Mutations in a minibinder against a DUF427 domain-containing protein

The target was a DUF427 domain-containing protein from Polyporales.

Target sequence: MTVGINQHSAPDAVAFFWHNIMVKVSLSGTVLADSDDTITVEGNHYFPPDAVNAAALTPSTTHTTCPYKGVASYYNATLNGKTVVNDVAWYYPEPKEAANAIGGYVAFYKSKVDIDE

Starting binder sequence: MSEDPEKEFEEDLELLFKQLEELKKKGKIAPEHASQIAGALAYFYSENGKGKEYAKKFNEFLEEVDEENAEEKLEEAKEELKEIIKEIKKKR

Predicted starting complex, target first:
């Protein structure tokens, strides 16, 4: 049994669920992400980067630090050249090993977007 | 590789608490913020051989948190983590 913090594996209290069901994120009629290949962690859908509408997302200066996932970077939603929602999404560009499966994947704040599954 | 992973965990949590306080100043605490803090609890219990025992409580937390109670739930999880850190320090 491991004593202390083991930086090498996904936490067994935290489920990672791989989905085969289409999940779609939109904001004001614009699709922000659309994939049948998402991973759910901590109740949040994480979208592969190639399923994300990069033209609608711009870098934010916001960061948060998770002890097992690493440093999250954030996006604002930008529609028609104007930022319409701050800090709409986050991702882990350089995840810790426990969260390698979602490295670069993008998750969205449910209260700030429309999510259809 | 970390030379003192428990100290790294403590430092990451203190930074996260500060970062979440800054986010709170910008707007309301969302359920996802509370879930992030609860995820740190789940991680701690996993690393200490109690992950399977804690998983049910963690999933119940995720089901319970919503827009109306997010700040309260975040503070509850944050306080539990602070108690854990205190107990870790006492064992040193």
């Amino acid at each position: 049994m491991t004593v202390g913090i083991n930086q090498h594996s996904a936490p067994d209290a935290v489920a990672f669920f791989w989905h085969n069901i289409m999940v779609k994120v939109s904001l004001s009629g614009t699709v922000l992400a659309d994939s049948d290949d998402t991973i759910t962690v901590e109740g949040n859908h994480y979208f592969p980067p190639d399923a994300v509408n990069a033209a609608a997302l711009t870098p934010s200066t916001t960061h948060t630090t998770c002890p097992y996932k690493g440093v999250a970077s954030y996006y604002n939603a930008t529609l028609n050249g104007k930022t319409v929602v701050n800090d709409v999404a986050w991702y882990y560009p350089e995840p810790k090993e426990a969260a390698n499966a979602i490295g670069g994947y993008v998750a969205f704040y449910k209260s700030k977007v429309d999510i259809d599954e | 590789m970390s030379e003192d992973p428990e100290k790294e965990f403590e430092e990451d949590l203190e930074l996260l608490f500060k970062q979440l306080e800054e986010l709170k100043k910008k707007g309301k605490i969302a359920p996802e913020h509370a879930s992030q803090i609860a995820g740190a609890l789940a991680y701690f219990y996993s690393e200490n051989g109690k992950g399977k025992e804690y998983a049910k409580k963690f999933n119940e937390f995720l089901e319970e948190v919503d827009e109306e109670n997010a700040e309260e739930k975040l503070e509850e999880a944050k306080e539990e983590l602070k108690e854990i850190i205190k107990e870790i320090k006492k064992k040193r």

All structures and binding outcomes here were computed, and no affinity was measured.

1. Glu6Lys+Asp12Glu scored below the starting design. In helix 1, Lys6 lost the packing that Glu6 had made on target Gly4, while the longer Glu12 still lay against target Thr65 and Pro67 and paired with Lys96. Binder Ser46 also traded a hydrogen bond to target Asp12 for simple packing. Either loss may have mattered, and the starting sequence remained the working design.

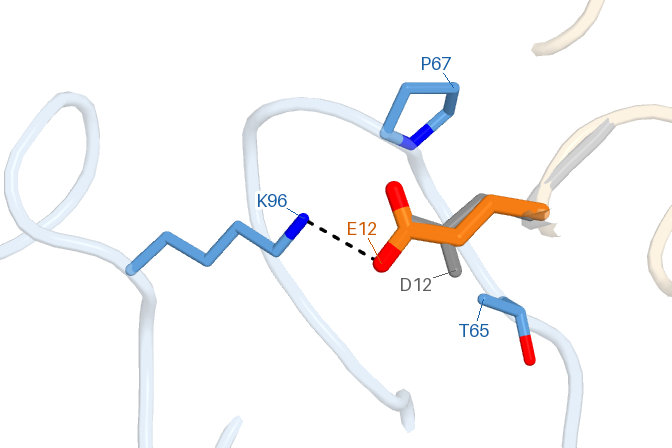
Asp12Glu beside target Thr65, Pro67 and Lys96, with the old side chain gray, the new one orange and target residues blue. Throughout, dashed lines are the polar contacts of just the one model drawn; a bond that most other predictions lack is treated as absent in the text.

2. With Leu15Glu+Leu16Met, predicted binding was improved. Glu15 lay against target Thr65 as leucine had, and Met16 shifted from Thr64 and Thr65 to Thr65 and Pro67, whose ring may suit a flexible, nonpolar side chain. Binder Tyr43 moved off target Pro67 and gained Ala98, while hydrogen bonds from the binder to target His63 and Thr64 were lost. The pair became part of the working design.

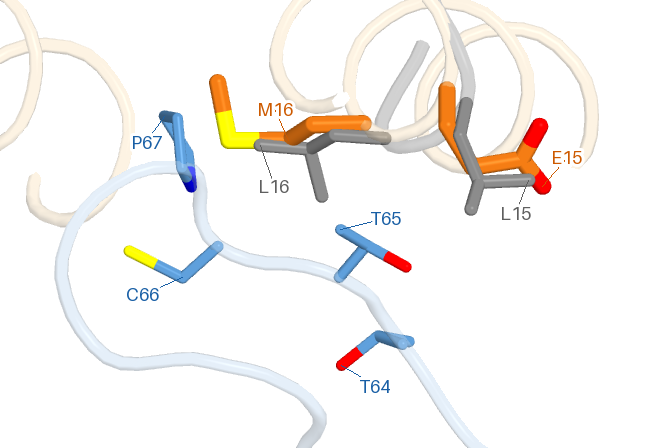
Leu15Glu and Leu16Met with target Thr64, Thr65, Cys66 and Pro67.

3. His33Phe+Ala55Tyr scored far below the working design, and the complex could not be modelled reliably. His33 in helix 2 had packed against and hydrogen-bonded to target Tyr109, a bond phenylalanine cannot form. In helix 3, tyrosine may have been too large where Ala55 had met target Ala13.

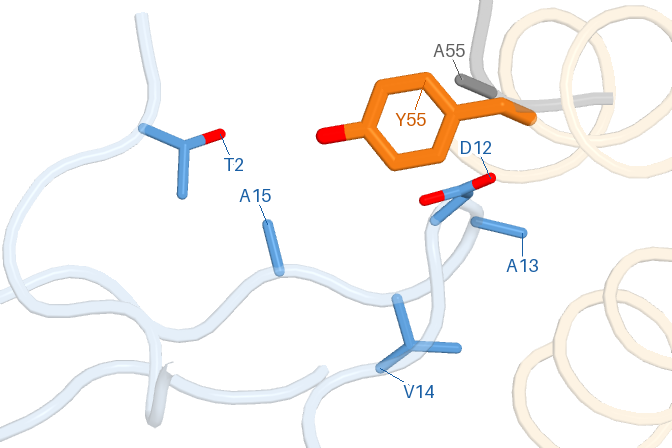
Ala55Tyr near target Asp12, Ala13 and Val14.

4. Predicted affinity increased with Lys50Met+Phe58Tyr, both in helix 3. Position 50 had no lasting target contact before or after. The ring at position 58, now carrying a hydroxyl, moved from target Glu42 to Ala13 but showed no new hydrogen bond, so the contacts left the gain largely unexplained. Both mutations were carried forward.

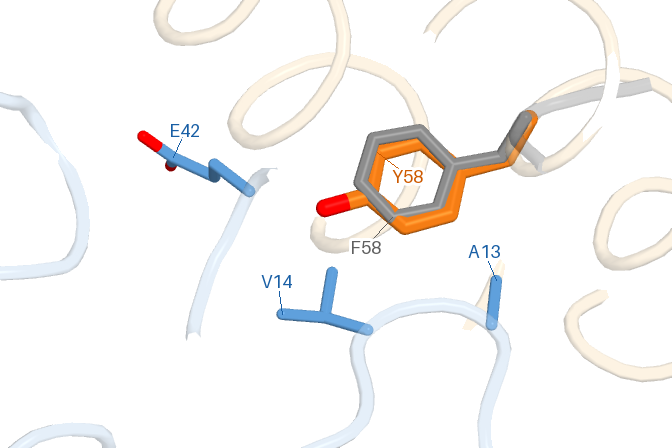
Phe58Tyr with target Ala13, Val14 and Glu42.

5. Met16His+Glu32Tyr made predicted binding much weaker. His16 kept methionine's contacts. Glu32 in helix 2 had rested on target Trp90 and Tyr109 while engaging Lys110 through a salt bridge and a backbone hydrogen bond. Tyr32 retained the packing and hydrogen-bonded to Trp90, but lost Lys110. Removing that charge pair was a plausible cause, although binder Glu15, Gln36 and Ala55 also lost contacts.

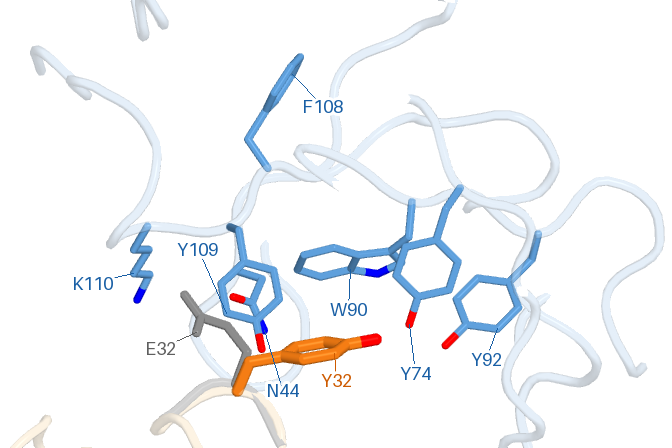
Glu32Tyr among target Trp90, Tyr109 and Lys110.

6. Asp12Glu+Lys52Trp underperformed in silico by a wide margin. Glu12 again preserved aspartate's contacts. In helix 3, Lys52 had only grazed target Pro11, whereas Trp52 packed on Ile5. Binder Gln19 and Ser46 gained hydrogen bonds, and Tyr58 left target Ala13. These changes did not explain so large a drop; Asp12Glu had now featured in two weaker designs, but never alone.

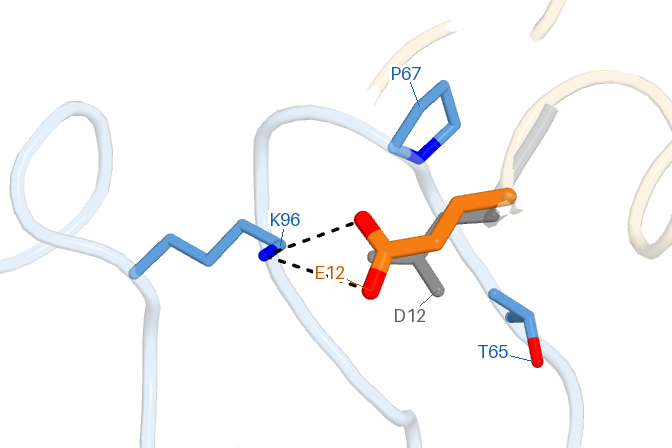
Asp12Glu with target Thr65, Pro67 and Lys96.

7. For Phe9Ala+Gln36Lys, predicted binding was sharply reduced, and no dependable binding mode emerged. Phe9 in helix 1 had covered target Pro67, a favorable pairing of rings that alanine cannot reproduce. Gln36 in helix 2 had packed on target Cys66, where a positive charge may have been unwelcome with target Lys69 nearby.

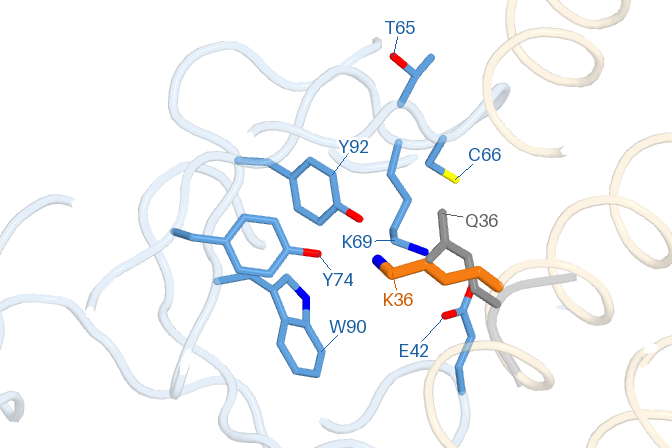
Gln36Lys, laid onto the earlier design's pose, near target Cys66 and Lys69.

8. Phe9Met+Gly39Pro also scored far below the working design, with the binder's placement uncertain. Methionine kept position 9 nonpolar but removed its ring. Gly39 had lain at the margin of target Val14, Glu42 and Tyr68, and proline, lacking a backbone NH, could have distorted helix 2 there.

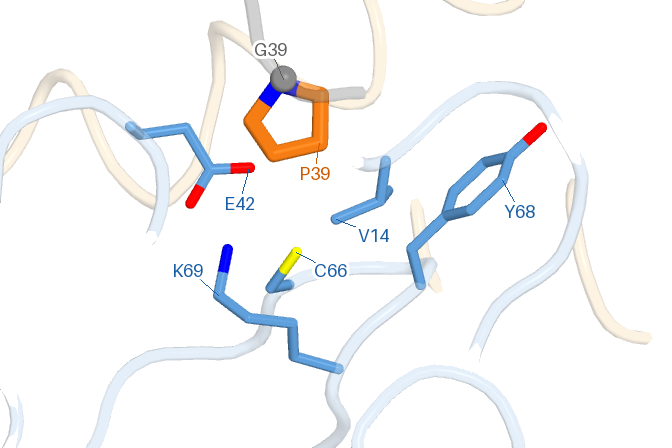
Gly39Pro near target Val14, Glu42 and Tyr68.

9. Asp12Asn+Ala40Val left predicted binding essentially unchanged. Neutral Asn12 kept the packing on target Thr65 and Pro67 but lost the Lys96 salt bridge. Val40 in helix 2 added target Tyr68 to alanine's contact with Pro67, and binder Ala55 left target Ala13. The salt bridge was apparently dispensable, or the added packing offset its loss. The working design was retained.

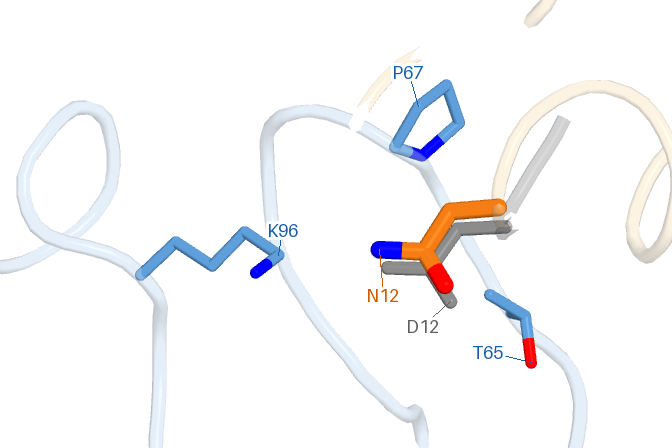
Asp12Asn with target Thr65, Pro67 and Lys96.

10. Predicted affinity decreased steeply with Ser35Asp+Lys52Leu, which gave no reliable complex. Ser35 in helix 2 had only brushed target Glu42, so aspartate may have brought like charges together. Lys52 had been similarly peripheral, and although both of its hydrophobic replacements accompanied large losses, neither was tested alone.

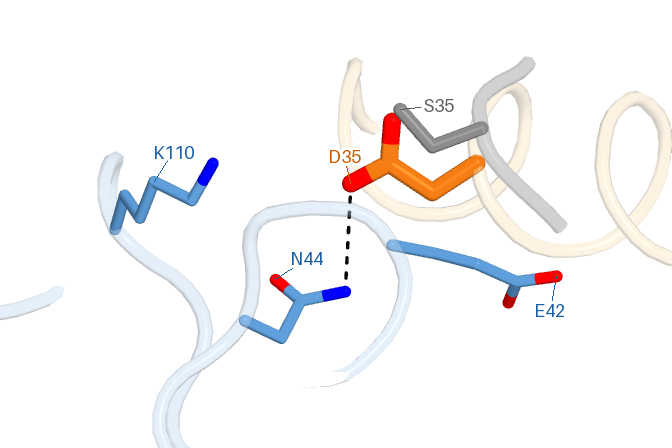
Ser35Asp near target Glu42, Asn44 and Lys110.

11. Gln19Glu+Glu32Asp strongly underperformed in silico. Glu19 in helix 1 kept glutamine's contacts and added packing and a hydrogen bond at target Thr65. The shorter Asp32 held only target Tyr109, losing Trp90 and Lys110, while binder Leu13 and Gln36 lost packing. Together with design 5, this suggested that position 32 needed glutamate's reach as well as its charge.

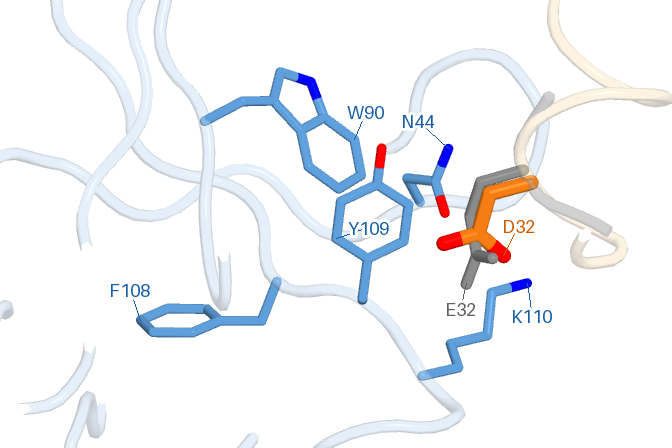
Glu32Asp with target Trp90, Tyr109 and Lys110.

12. Ser46Ala+Ile84Ala outperformed the working design in silico. Ser46 in helix 2 had touched target Asp12 and hydrogen-bonded to the Ala13 backbone; Ala46 instead packed on Pro11. Position 84 in helix 4 made no persistent target contact, and binder Ala55 and Tyr58 both left target Ala13. Alanine's helix preference and nonpolar fit to proline may have helped, though neither mutation was isolated. Both were adopted.

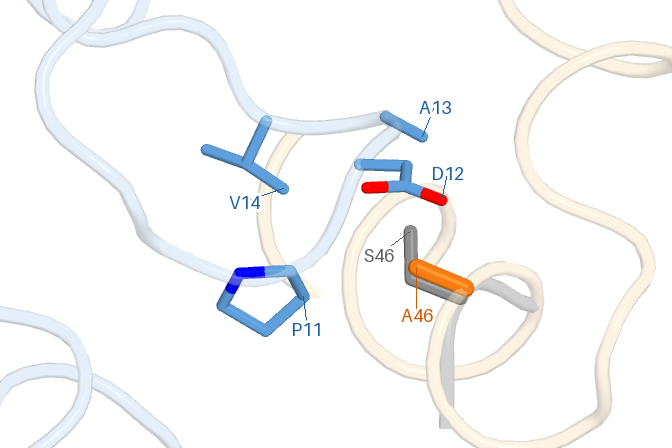
Ser46Ala beside target Pro11, Asp12 and Ala13.

13. Predicted binding was much weaker for Phe9Ile+Ala42Phe. Ile9 scarcely reached target Pro67, and the bulky Phe42 in helix 2 met target Val14 instead of Ala13. Binder Glu8 lost its salt bridge to target Lys96, and binder Tyr43 lost target Pro11. Both poorer coverage of Pro67 and crowding at position 42 could have contributed.

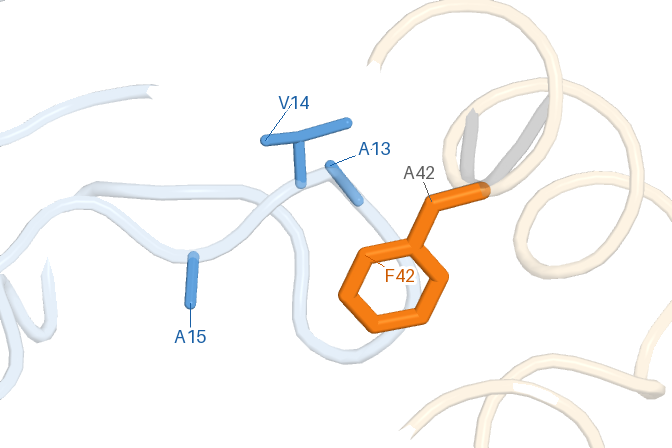
Ala42Phe with target Ala13, Val14 and Ala15.

14. Tyr43Asp+Leu62Asn greatly reduced predicted binding, and no credible complex was obtained. Tyr43 in helix 2 had bridged target Pro11, Tyr68 and Ala98, a largely nonpolar patch ill suited to a short, charged side chain. Leu62 in helix 3 had packed on target Glu42, and asparagine offered less hydrophobic surface.

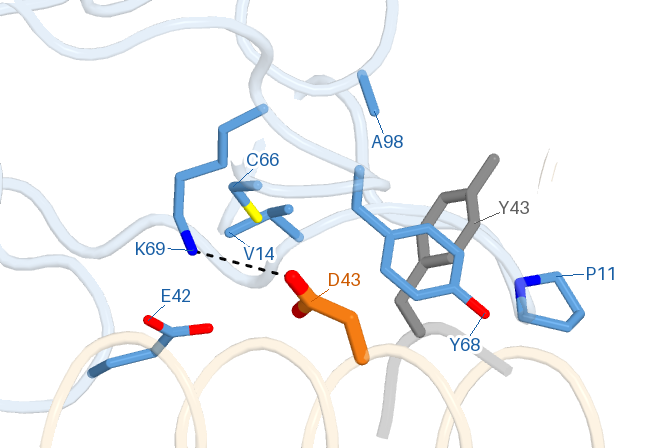
Tyr43Asp among target Pro11, Tyr68 and Ala98.

15. Asp12His+Tyr43Met scored far below the working design. His12 kept the contacts with target Thr65 and Pro67 but merely packed on Lys96, which also lost its salt bridge to binder Glu8. Met43 touched target Val14 and Tyr68 but gave up Pro11 and Ala98, while binder Ala40 gained Tyr68. Hydrophobicity alone may not have replaced tyrosine's broad ring.

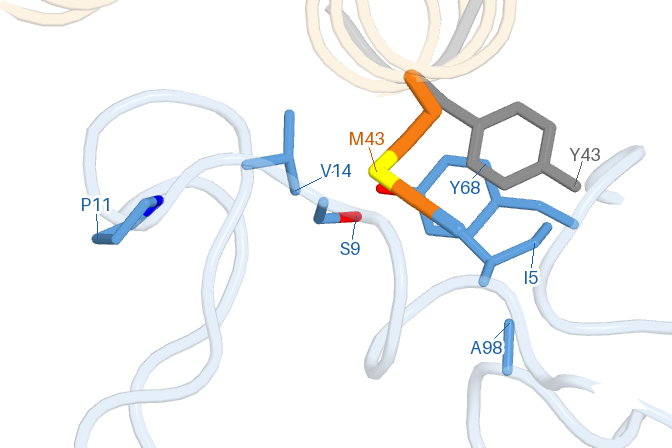
Tyr43Met with target Pro11, Val14, Tyr68 and Ala98.

16. Ala40Val+Glu47Gln made no appreciable difference to predicted affinity. Val40 packed on target Pro67 and Tyr68, which alanine now only skimmed, and binder Tyr58 regained target Ala13. Position 47 in helix 2 stayed at the fringe of target Pro11. As in design 9, the extra packing brought no net gain, and the pair was not kept.

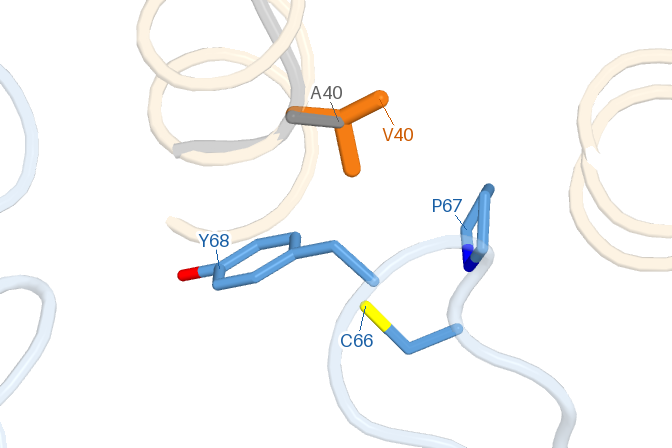
Ala40Val beside target Cys66, Pro67 and Tyr68.

Design 12 was the best overall, combining Leu15Glu+Leu16Met, Lys50Met+Phe58Tyr and Ser46Ala+Ile84Ala. Its interface was modelled with confidence, and its predicted binding was far stronger than that of the starting design.

Final binder sequence: MSEDPEKEFEEDLEEMFKQLEELKKKGKIAPEHASQIAGALAYFYAENGMGKEYAKKYNEFLEEVDEENAEEKLEEAKEELKEAIKEIKKKR

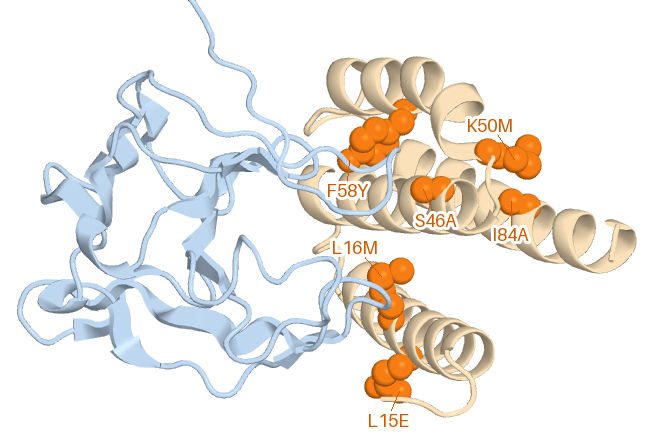
The final complex, with the target pale blue, the binder pale orange and side chains that differ from the start as orange spheres.

Because mutations came in pairs, preferences at single positions remained inferences. Along target Thr64 to Pro67, the predictions favored an aromatic binder Phe9, with Leu13 and Met16 adding nonpolar cover on Pro67 and Glu15, Gln19 and Gln36 alongside. Binder Glu8 and Asp12 paired with target Lys96, although Asn12 was tolerated alongside Val40. At target Trp90, Tyr109 and Lys110, the predictions favored the long, acidic Glu32 and the hydrogen-bonding His33. Around target Pro11, Ala13 and Tyr68, they favored the ring of binder Tyr43 flanked by small alanines at 42 and 46.

The predictions argued against nonaromatic residues at binder positions 9 and 43, a shorter or uncharged residue at 32, and glutamate or histidine at 12. Proline at 39, new charges at 35 or 36, bulk at 42 or 55 and hydrophobic residues at 52 also accompanied large predicted losses. Additional contacts alone did not ensure stronger predicted binding.